# Substitutions in an antibody Fv directed at 2-phospho-L-lactate guanylyltransferase

The target is 2-phospho-L-lactate guanylyltransferase, represented by a sequence that may be a single domain of the protein. The modelled binding site is a surface of β-strands and their flanking loops, and the binder is a 235-residue antibody Fv.

Target sequence: MQATAYTYDPDTRTGQVLLDDGTPVPFDAPAFDRGGLRLLRPGQRVRIEVEGTAGSEGEKDGRRITLVTLQTF

Starting design: VH: EVQLVESGAEVKKPGSSVKVSCKASGDTFIKLSLSWVRQAPGQGLEWMGGIIILIGKTNYAQKFQGRVTITADESTSTAYMELSSLRSEDTAVYYCARILLSHDSPGQAKLGMDVWGQGTTVTVSS VL: QSALTQPASVSGSLGQSVTISCTGSSSDIGGSHSVSWYQQHPGKAPNLMIYDTTRASGVSNRFSGSKSGNTASLTISGLQAEDEADYYCSSLPNLTNLVFGGGTKLTVL

Folding the sequences together gives this model.
Amino acid sequence: MQATAYTYDPDTRTGQVLLDDGTPVPFDAPAFDRGGLRLLRPGQRVRIEVEGTAGSEGEKDGRRITLVTLQTF
Amino acid sequence: EVQLVESGAEVKKPGSSVKVSCKASGDTFIKLSLSWVRQAPGQGLEWMGGIIILIGKTNYAQKFQGRVTITADESTSTAYMELSSLRSEDTAVYYCARILLSHDSPGQAKLGMDVWGQGTTVTVSS
Amino acid sequence: QSALTQPASVSGSLGQSVTISCTGSSSDIGGSHSVSWYQQHPGKAPNLMIYDTTRASGVSNRFSGSKSGNTASLTISGLQAEDEADYYCSSLPNLTNLVFGGGTKLTVL
Repeated sequence: MQATAYTYDPDTRTGQVLLDDGTPVPFDAPAFDRGGLRLLRPGQRVRIEVEGTAGSEGEKDGRRITLVTLQTF
Repeated sequence: EVQLVESGAEVKKPGSSVKVSCKASGDTFIKLSLSWVRQAPGQGLEWMGGIIILIGKTNYAQKFQGRVTITADESTSTAYMELSSLRSEDTAVYYCARILLSHDSPGQAKLGMDVWGQGTTVTVSS
Repeated sequence: QSALTQPASVSGSLGQSVTISCTGSSSDIGGSHSVSWYQQHPGKAPNLMIYDTTRASGVSNRFSGSKSGNTASLTISGLQAEDEADYYCSSLPNLTNLVFGGGTKLTVL
């Protein structure tokens, strides 16, 4: 799915993306490293892969980003 | 440290419009997400709408849809909220507030409005 | 509809604890929706106290927040006179959408 890079810490290689509805989703170093990018800039369009499902009533959101990489067209 | 400074008090006639400004300092403006919240005399807090400046995404409460417009000007680090077709019920204090985004990595995103403007009093009277 | 429900008022004596509830629909509070709490003294802008279950910077550990199902709770222990204020909950599912509760007036006896 497509998203927009919001934050990126180059020391930890972690950060956050925004979904098109404005929902922030964090990513970790494994998800970033797998994508082959060297850095992210605020506003950069990316493709993400997500594992798990959105939380249901009374449950935490189970979605995790597994990949952050270049957009595919 | 982020600070939000709003424009001064306004007195308006019914049917007119008001445009409240919110000047931000202390962080990169395009990284901010701002909310507009009003409070009528003796009443509770009411969300009007918000903006994610980085992506230009706006959203408005259903009650204000069609009357409110939220914009941002990067060159002046200033956001605006314009409310049209004013009525006496629109008499209120209008706040802008920054939405804090925090999380434990890889934890859930945590949201709150941690920085507030001082409030702008808008009085609508004939 | 979609409004978060808070009691209109609560009271407690100095040194005791009170809990303020905030109940909404599953679409407002359920799941991963972040709930935040604000304190407002007369004539002042609101102050963030709790976001999700984390205390905001500078907020006393006498304030704690929790969520279970569709109800969030703010607990204030060791009540002090300055805790007398209005308290609002808010649900923030994302950076551009939120709702407020109706507010609770806390009286310290």

Numbering is sequential along each chain and follows no antibody scheme. Binder residues carry the prefix VH or VL, and residues without a prefix belong to the target. Every outcome is computed from a predicted structure, and nothing is measured.

In the starting design, Tyr6 is surrounded by VH Lys31, VH Leu54, VH Leu101 and VL Leu95. CDR-H2 also covers Thr4, Leu18, Asp21, Gly22, Pro42 and Gly43, while CDR-H3 lies across Gln16, Pro24 and Pro26. VH Gln108 and VL Ser32 reach Asp61 in a charged loop.

## Step 1: VH S105G and VH L111G

This pair of substitutions is predicted to be neutral relative to the starting design. Neither original CDR-H3 residue holds a steady target contact, and of the two glycines only VH Gly105 brushes the target, at Pro26. VH Leu101 loses its contact with Gln16. The starting design is retained.

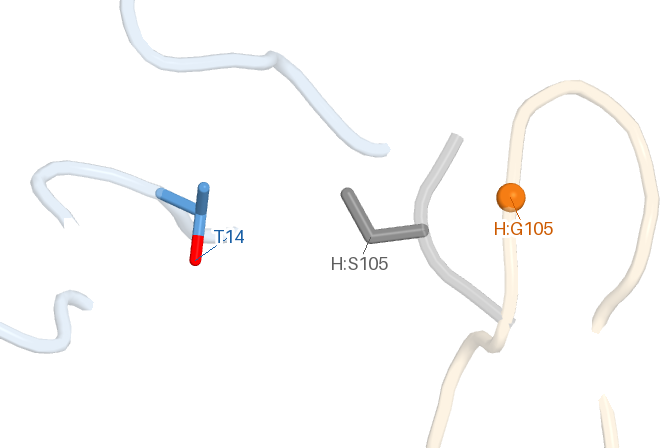
VH S105G near Thr14, with the old side chain in gray, the new residue in orange and the target in blue. In every panel, a dashed line is a polar contact in that particular model; the text follows the consensus of the predictions, so the two can differ.

## Step 2: VH L101I and VL G30D

The combination is predicted to be neutral and is not kept. VH Ile101 still rests against Tyr6 and Pro24 but gives up the leucine's contact with Gln16. VL Asp30 only grazes Ser56, Glu57 and Gly58, remaining peripheral like the glycine it replaces.

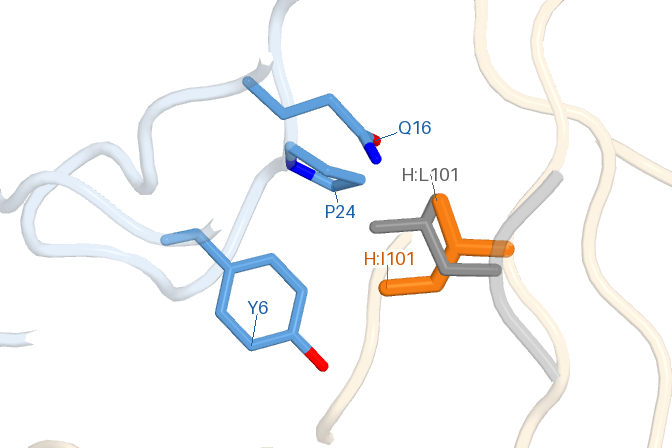
VH L101I with Tyr6, Gln16 and Pro24.

## Step 3: VH L101T

VH L101T is predicted to be beneficial and gives the best design so far. The leucine's packing against Tyr6, Gln16 and Pro24 is exchanged for a hydrogen bond to Gln16, and VH Pro106 gains contact with Arg64. A small hydroxyl-bearing side chain probably suits the glutamine amide better than leucine or isoleucine, whose side chains cannot hydrogen-bond.

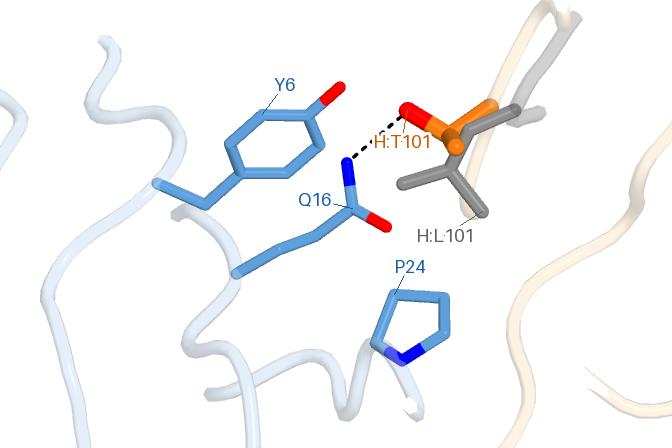
VH L101T with Tyr6, Gln16 and Pro24.

## Step 4: VH T101D and VL G31F

Together these are predicted to be strongly deleterious, and both are dropped. The variant cannot be placed reliably on the target, so its contacts are unknown. Aspartate may bury a charge where VH Thr101 bonds to Gln16, and phenylalanine may crowd the Ser56 to Asp61 stretch that VL Gly31 skims. Either could be responsible.

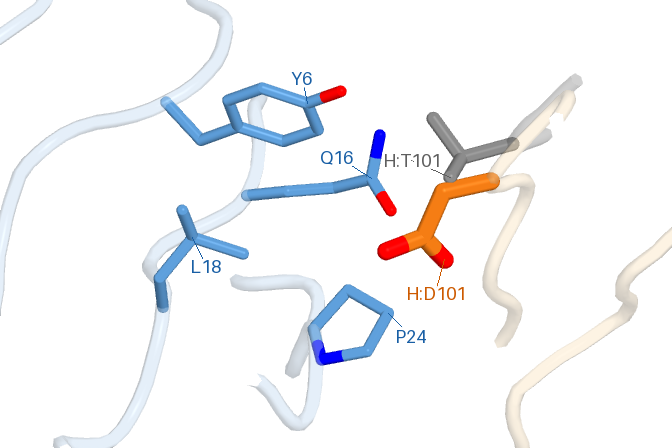
VH T101D overlaid on the earlier design's pose, with Tyr6, Gln16, Leu18 and Pro24.

## Step 5: VH I55E and VL N94T

The predicted effect is strongly deleterious, and the pair is discarded. Before the change, VH Ile55 lies against Thr4 and Leu18, and VL Asn94 against Thr23. Afterwards, no dependable binding orientation emerges. A carboxylate beside nonpolar Leu18 is a plausible cost, although its effect cannot be separated from that of the VL substitution.

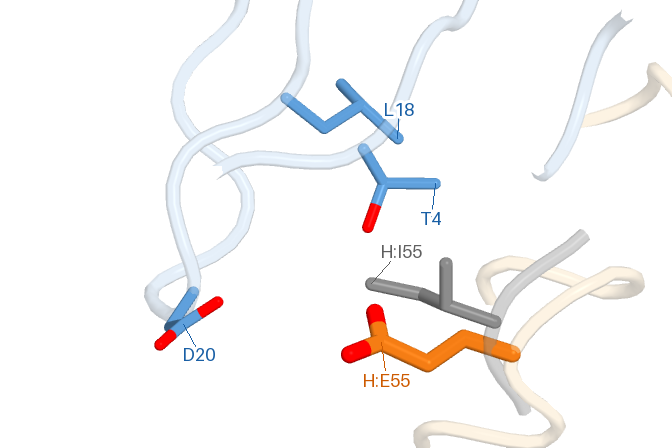
VH I55E overlaid on the earlier design's pose, with Thr4, Leu18 and Asp20.

## Step 6: VH K31L

This CDR-H1 substitution is predicted to be beneficial and is carried forward. VH Leu31 keeps the backbone hydrogen bond to Tyr6 and adds packing against both Tyr6 and Pro42. A branched hydrocarbon appears to match these two rings better than lysine does, enough to outweigh a lost hydrogen bond between VH Ser33 and Tyr6.

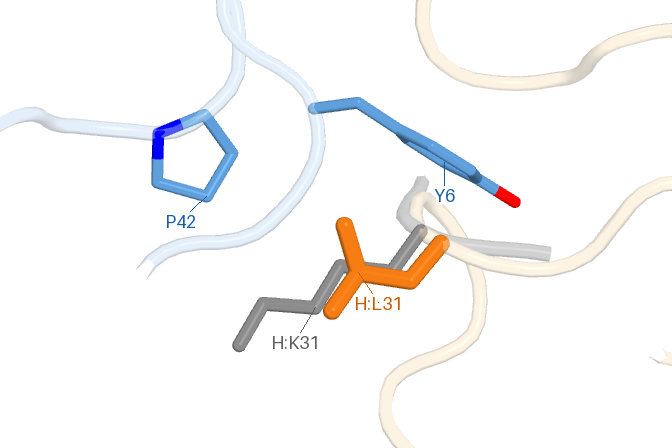
VH K31L with Tyr6 and Pro42.

## Step 7: VH P106S

Serine here is predicted to be neutral, so the proline stays. The contact with Arg64 disappears, while VH His103 and VH Gln108 gain hydrogen bonds to the backbones of Pro24 and Asp61, respectively. VH Ala109, VL Asn94 and VL Leu95 lose contacts along Gly22 to Pro24. The gains and losses seem to cancel.

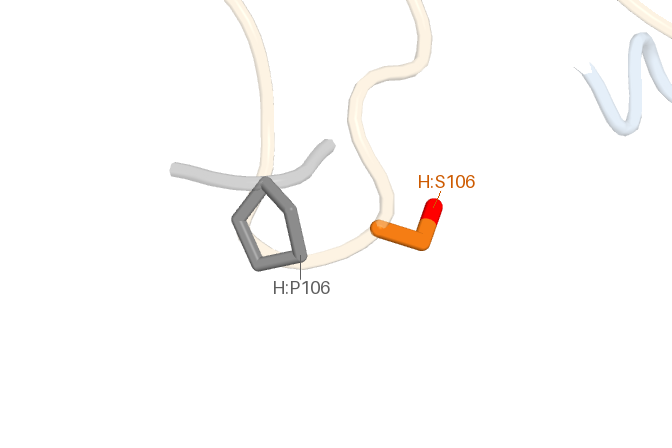
VH P106S, with the old binder overlaid on the new pose and no target residue close enough to draw.

## Step 8: VH L31Q and VH A109G

These substitutions are predicted to be strongly deleterious and are not adopted. VH Gln31 hydrogen-bonds to the Tyr6 backbone and still meets Pro42, but no longer packs against Tyr6. VH Gly109 lacks the alanine's methyl group and keeps little contact with Pro24. VL Asn94 also leaves Thr23, and VL Leu95 loses its backbone bond to Gly22. Although VH Ser33 regains its bond to Tyr6, the added polar contacts apparently cannot offset these combined losses.

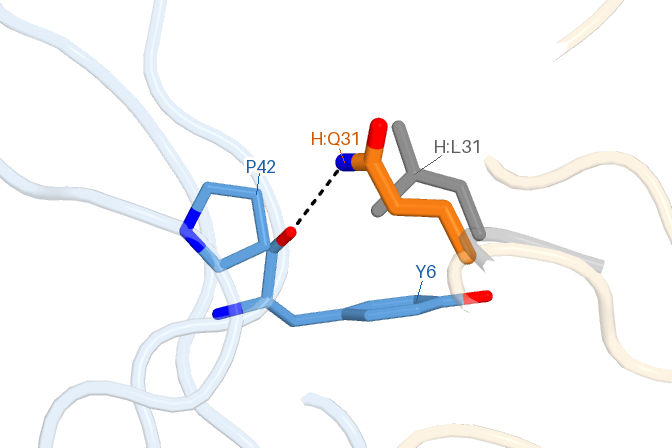
VH L31Q with Tyr6 and Pro42.

## Step 9: VL S32Y

The prediction for VL S32Y is neutral, and serine is retained. VL Ser32 sits against Asp61, whereas the larger tyrosine only skims Glu59, Lys60 and Asp61. Losses elsewhere include the salt bridge from VL Asp52 to Lys60 and the packing of VH Leu31 against Tyr6. The contacts do not explain why these carry no clear cost.

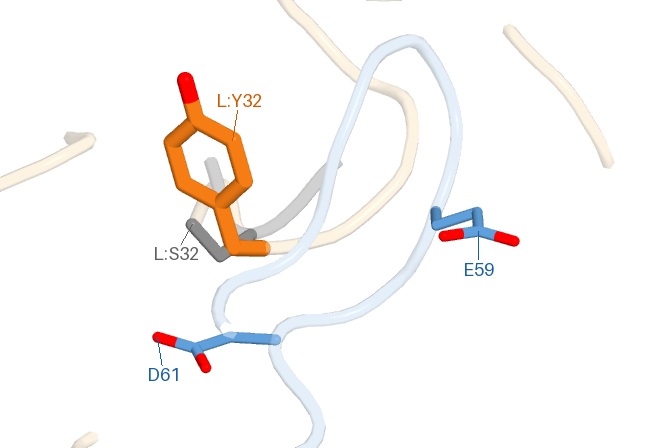
VL S32Y with Glu59 and Asp61.

## Step 10: VL L95H

Histidine at this CDR-L3 position is predicted to be strongly deleterious and is rejected. VL Leu95 packs against Tyr6 and Pro24 and shares a backbone hydrogen bond with Gly22. VL His95 instead meets Thr23, and the binder shifts, gaining contacts with Leu18, Gly58 and Lys60 but losing others, including the VL Asp52 salt bridge. The polar imidazole is probably a poor replacement for an aliphatic side chain that helps hold the Fv in position.

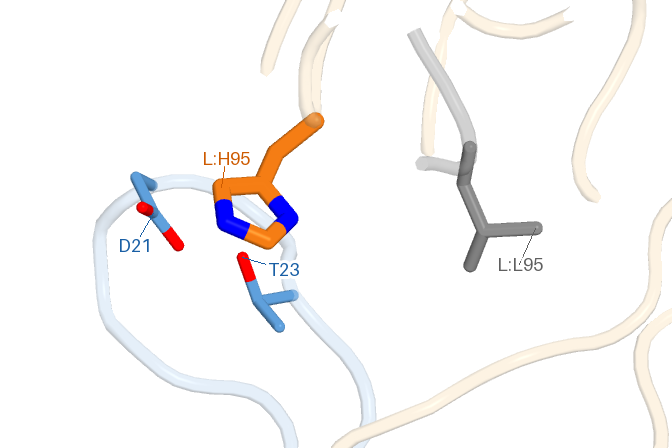
VL L95H with Asp21 and Thr23, the old binder overlaid on the new pose.

## Step 11: VH H103W

VH H103W is predicted to be beneficial and joins the best design so far. Tryptophan preserves the histidine's packing against Gln16 and Pro26 and extends it to Gly15. Further along CDR-H3, VH Pro106 moves from Arg64 to Phe27 and Asp28, and VH Gly107 forms a backbone hydrogen bond with Pro26. The broad indole likely covers the surface left open by Gly15 and helps seat the loop.

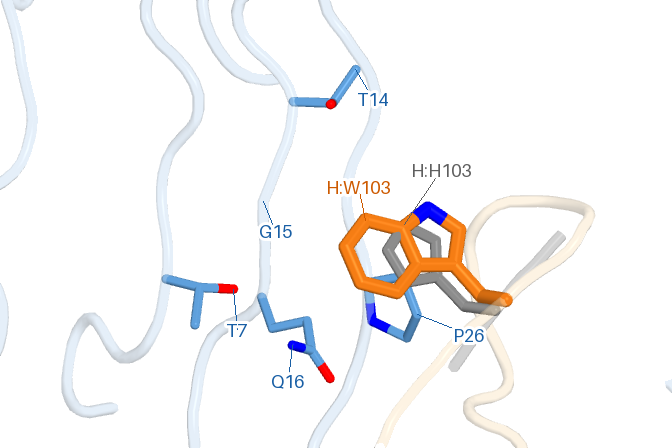
VH H103W with Thr7, Thr14, Gly15, Gln16 and Pro26.

## Step 12: VH I52V

Shortening this CDR-H2 side chain is predicted to be deleterious, so isoleucine remains. VH Val52 keeps the contact with Gly22 and adds one with Leu18, as does VH Leu54. However, VH Pro106 separates from Phe27 and Asp28, and VH Gly107 loses its bond to Pro26. The cost may therefore arise indirectly, through the seating of CDR-H3.

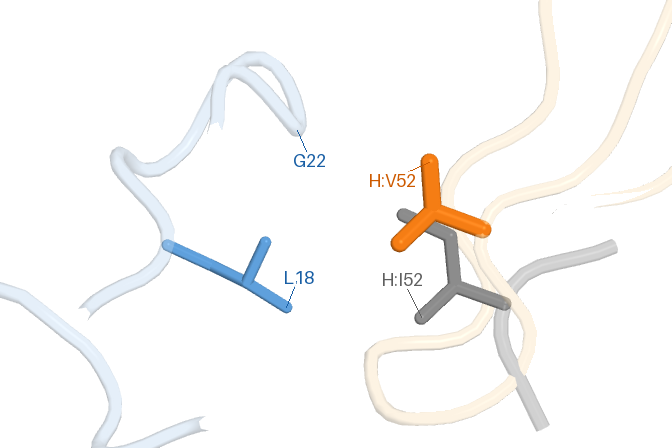
VH I52V with Leu18 and Gly22.

## Step 13: VH I99V

This substitution is predicted to be strongly deleterious and is discarded. Neither isoleucine nor valine makes steady contact with the target. Even so, VH Pro106 loses Phe27, and VH Gly107 and VH Ala109 lose their interactions with Pro26, while VL Ser26 gains a hydrogen bond to Glu57. VH Ile99 may support the shape of CDR-H3 from its base.

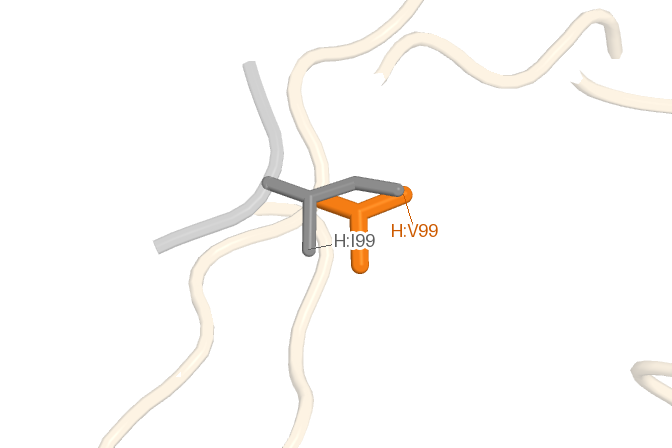
VH I99V, with no target residue close enough to draw.

## Step 14: VL S32E

Glutamate is predicted to be neutral and is not carried forward. VL Ser32 has no steady contact at this stage. VL Glu32 reaches Ala54 and forms a salt bridge with Arg63, but also approaches the negative charge of Asp61. Attraction and repulsion plausibly balance in this loop of mixed charge.

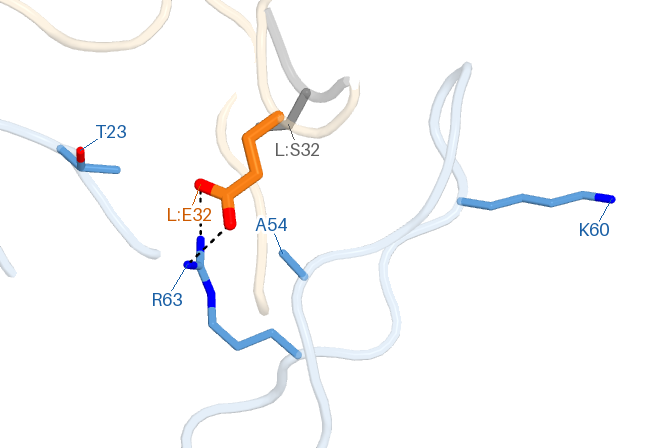
VL S32E with Thr23, Ala54, Lys60 and Arg63.

## Step 15: VH S33A and VL P93A

The two alanines are jointly predicted to be beneficial, and both enter the best design so far. Before and after, VH residue 33 only brushes Tyr6, and VL residue 93 only brushes Thr23. VH Lys57 gains packing against Gly22. These small changes do not clearly explain the improvement, and neither substitution can be credited alone.

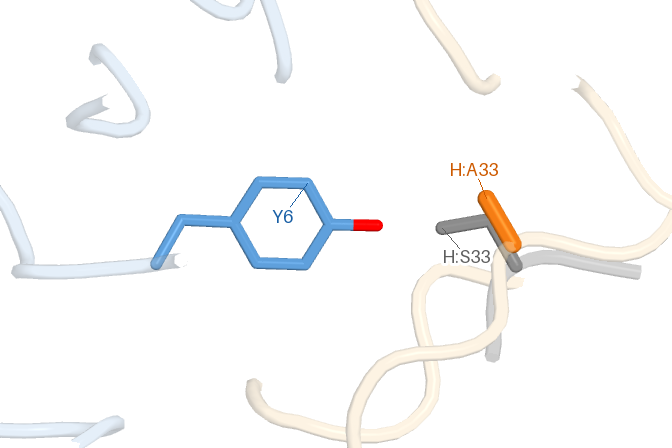
VH S33A with Tyr6.

## Step 16: VH G107R

A neutral effect is predicted, and glycine is kept. VH Arg107 exchanges the backbone bond to Pro26 for a hydrogen bond to the Gly62 backbone and packing against Arg64. These gains are probably offset by the nearby positive charge of Arg64 and by the lost interactions with Pro26, including that of VH Ala109.

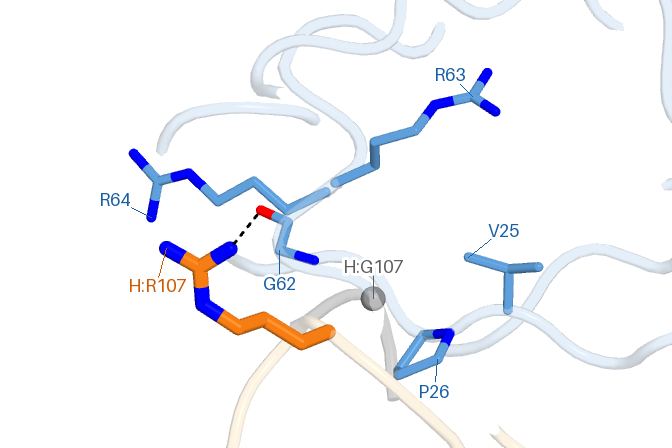
VH G107R with Val25, Pro26, Gly62, Arg63 and Arg64.

## Step 17: VH T101Q and VH G107W

This pair is predicted to be strongly deleterious and is dropped. VH Gln101 keeps the threonine's contact with Pro24 but not its hydrogen bond to Gln16. VH Trp107 gives up the backbone bond to Pro26 and lodges among Leu19, Val25, Val50, Asp61, Arg63, Arg64 and Ile65. Meanwhile, VH Trp103 leaves Gly15, and VH Pro106 leaves Phe27 and Asp28. Extensive new packing apparently fails to compensate for the disturbed loop, though each substitution's share is unresolved.

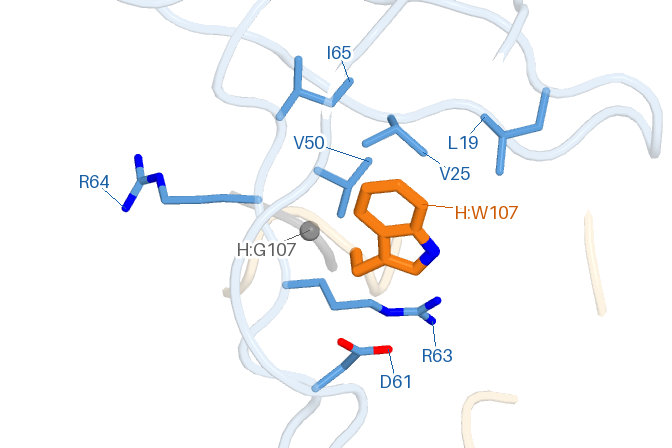
VH G107W with Leu19, Val25, Val50, Asp61, Arg63, Arg64 and Ile65, the old binder overlaid on the new pose.

## Step 18: VH P106D

VH P106D is predicted to be deleterious and is not kept. VH Pro106 rests against Phe27, Asp28 and Arg64, whereas the aspartate merely grazes Arg64. VH Trp103 gains Pro24 and Val25, but VH Thr101 loses both its bond to Gln16 and its packing against Pro24. Since serine is neutral in step 7, the cost may reflect a negative charge near Asp28, or the proline's larger role once VH Trp103 is present.

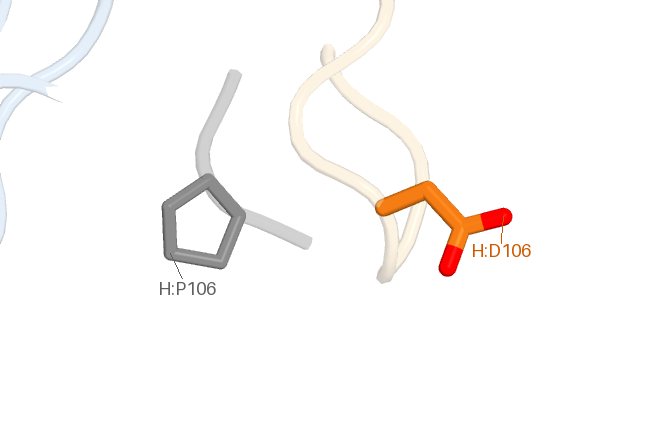
VH P106D, with the old binder overlaid on the new pose and no target residue close enough to draw.

## The resulting design

The best design overall is that of step 15, which carries VH K31L, VH S33A, VH L101T, VH H103W and VL P93A. It is predicted to bind far better than the starting design, and its interface is modelled with confidence.

Final design: VH: EVQLVESGAEVKKPGSSVKVSCKASGDTFILLALSWVRQAPGQGLEWMGGIIILIGKTNYAQKFQGRVTITADESTSTAYMELSSLRSEDTAVYYCARILTSWDSPGQAKLGMDVWGQGTTVTVSS VL: QSALTQPASVSGSLGQSVTISCTGSSSDIGGSHSVSWYQQHPGKAPNLMIYDTTRASGVSNRFSGSKSGNTASLTISGLQAEDEADYYCSSLANLTNLVFGGGTKLTVL

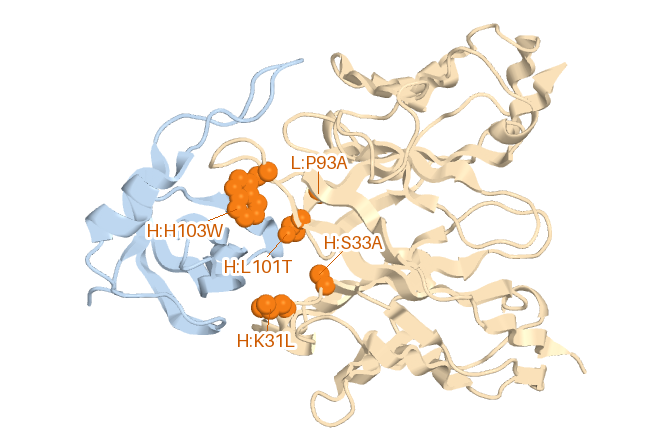
The whole final complex, with the target in pale blue, the binder in pale orange and side chains that differ from the start as orange spheres.

## What the predictions favor against this target

Around Tyr6, the predictions favor aliphatic side chains: leucines at VH 31, VH 54 and VL 95 cover the tyrosine together with Pro24 and Pro42. Alongside them, VH Ile55 covers Thr4 and Leu18, and isoleucine is preferred to valine at VH 52.

Around Gln16, they favor a small hydrogen-bonding residue, threonine, at VH 101 and a broad aromatic one, tryptophan, at VH 103. VH Pro106, VH Gly107 and VH Ala109 lay CDR-H3 along Pro24 to Asp28, apparently supported by VH Ile99. Alanines at VH 33 and VL 93 are favored as a pair.

The charged loop from Glu59 to Arg63 offers no predicted gain from the substitutions tried at VL 32 or from arginine at VH 107. The predictions disfavor histidine at VL 95, aspartate at VH 106 and valine at VH 99, even though the last makes no steady target contact. Less certainly, because the evidence comes from paired substitutions, they argue against acidic residues at VH 55 and VH 101, glutamine at VH 31 and VH 101, glycine at VH 109, and bulky aromatics at VH 107 and VL 31.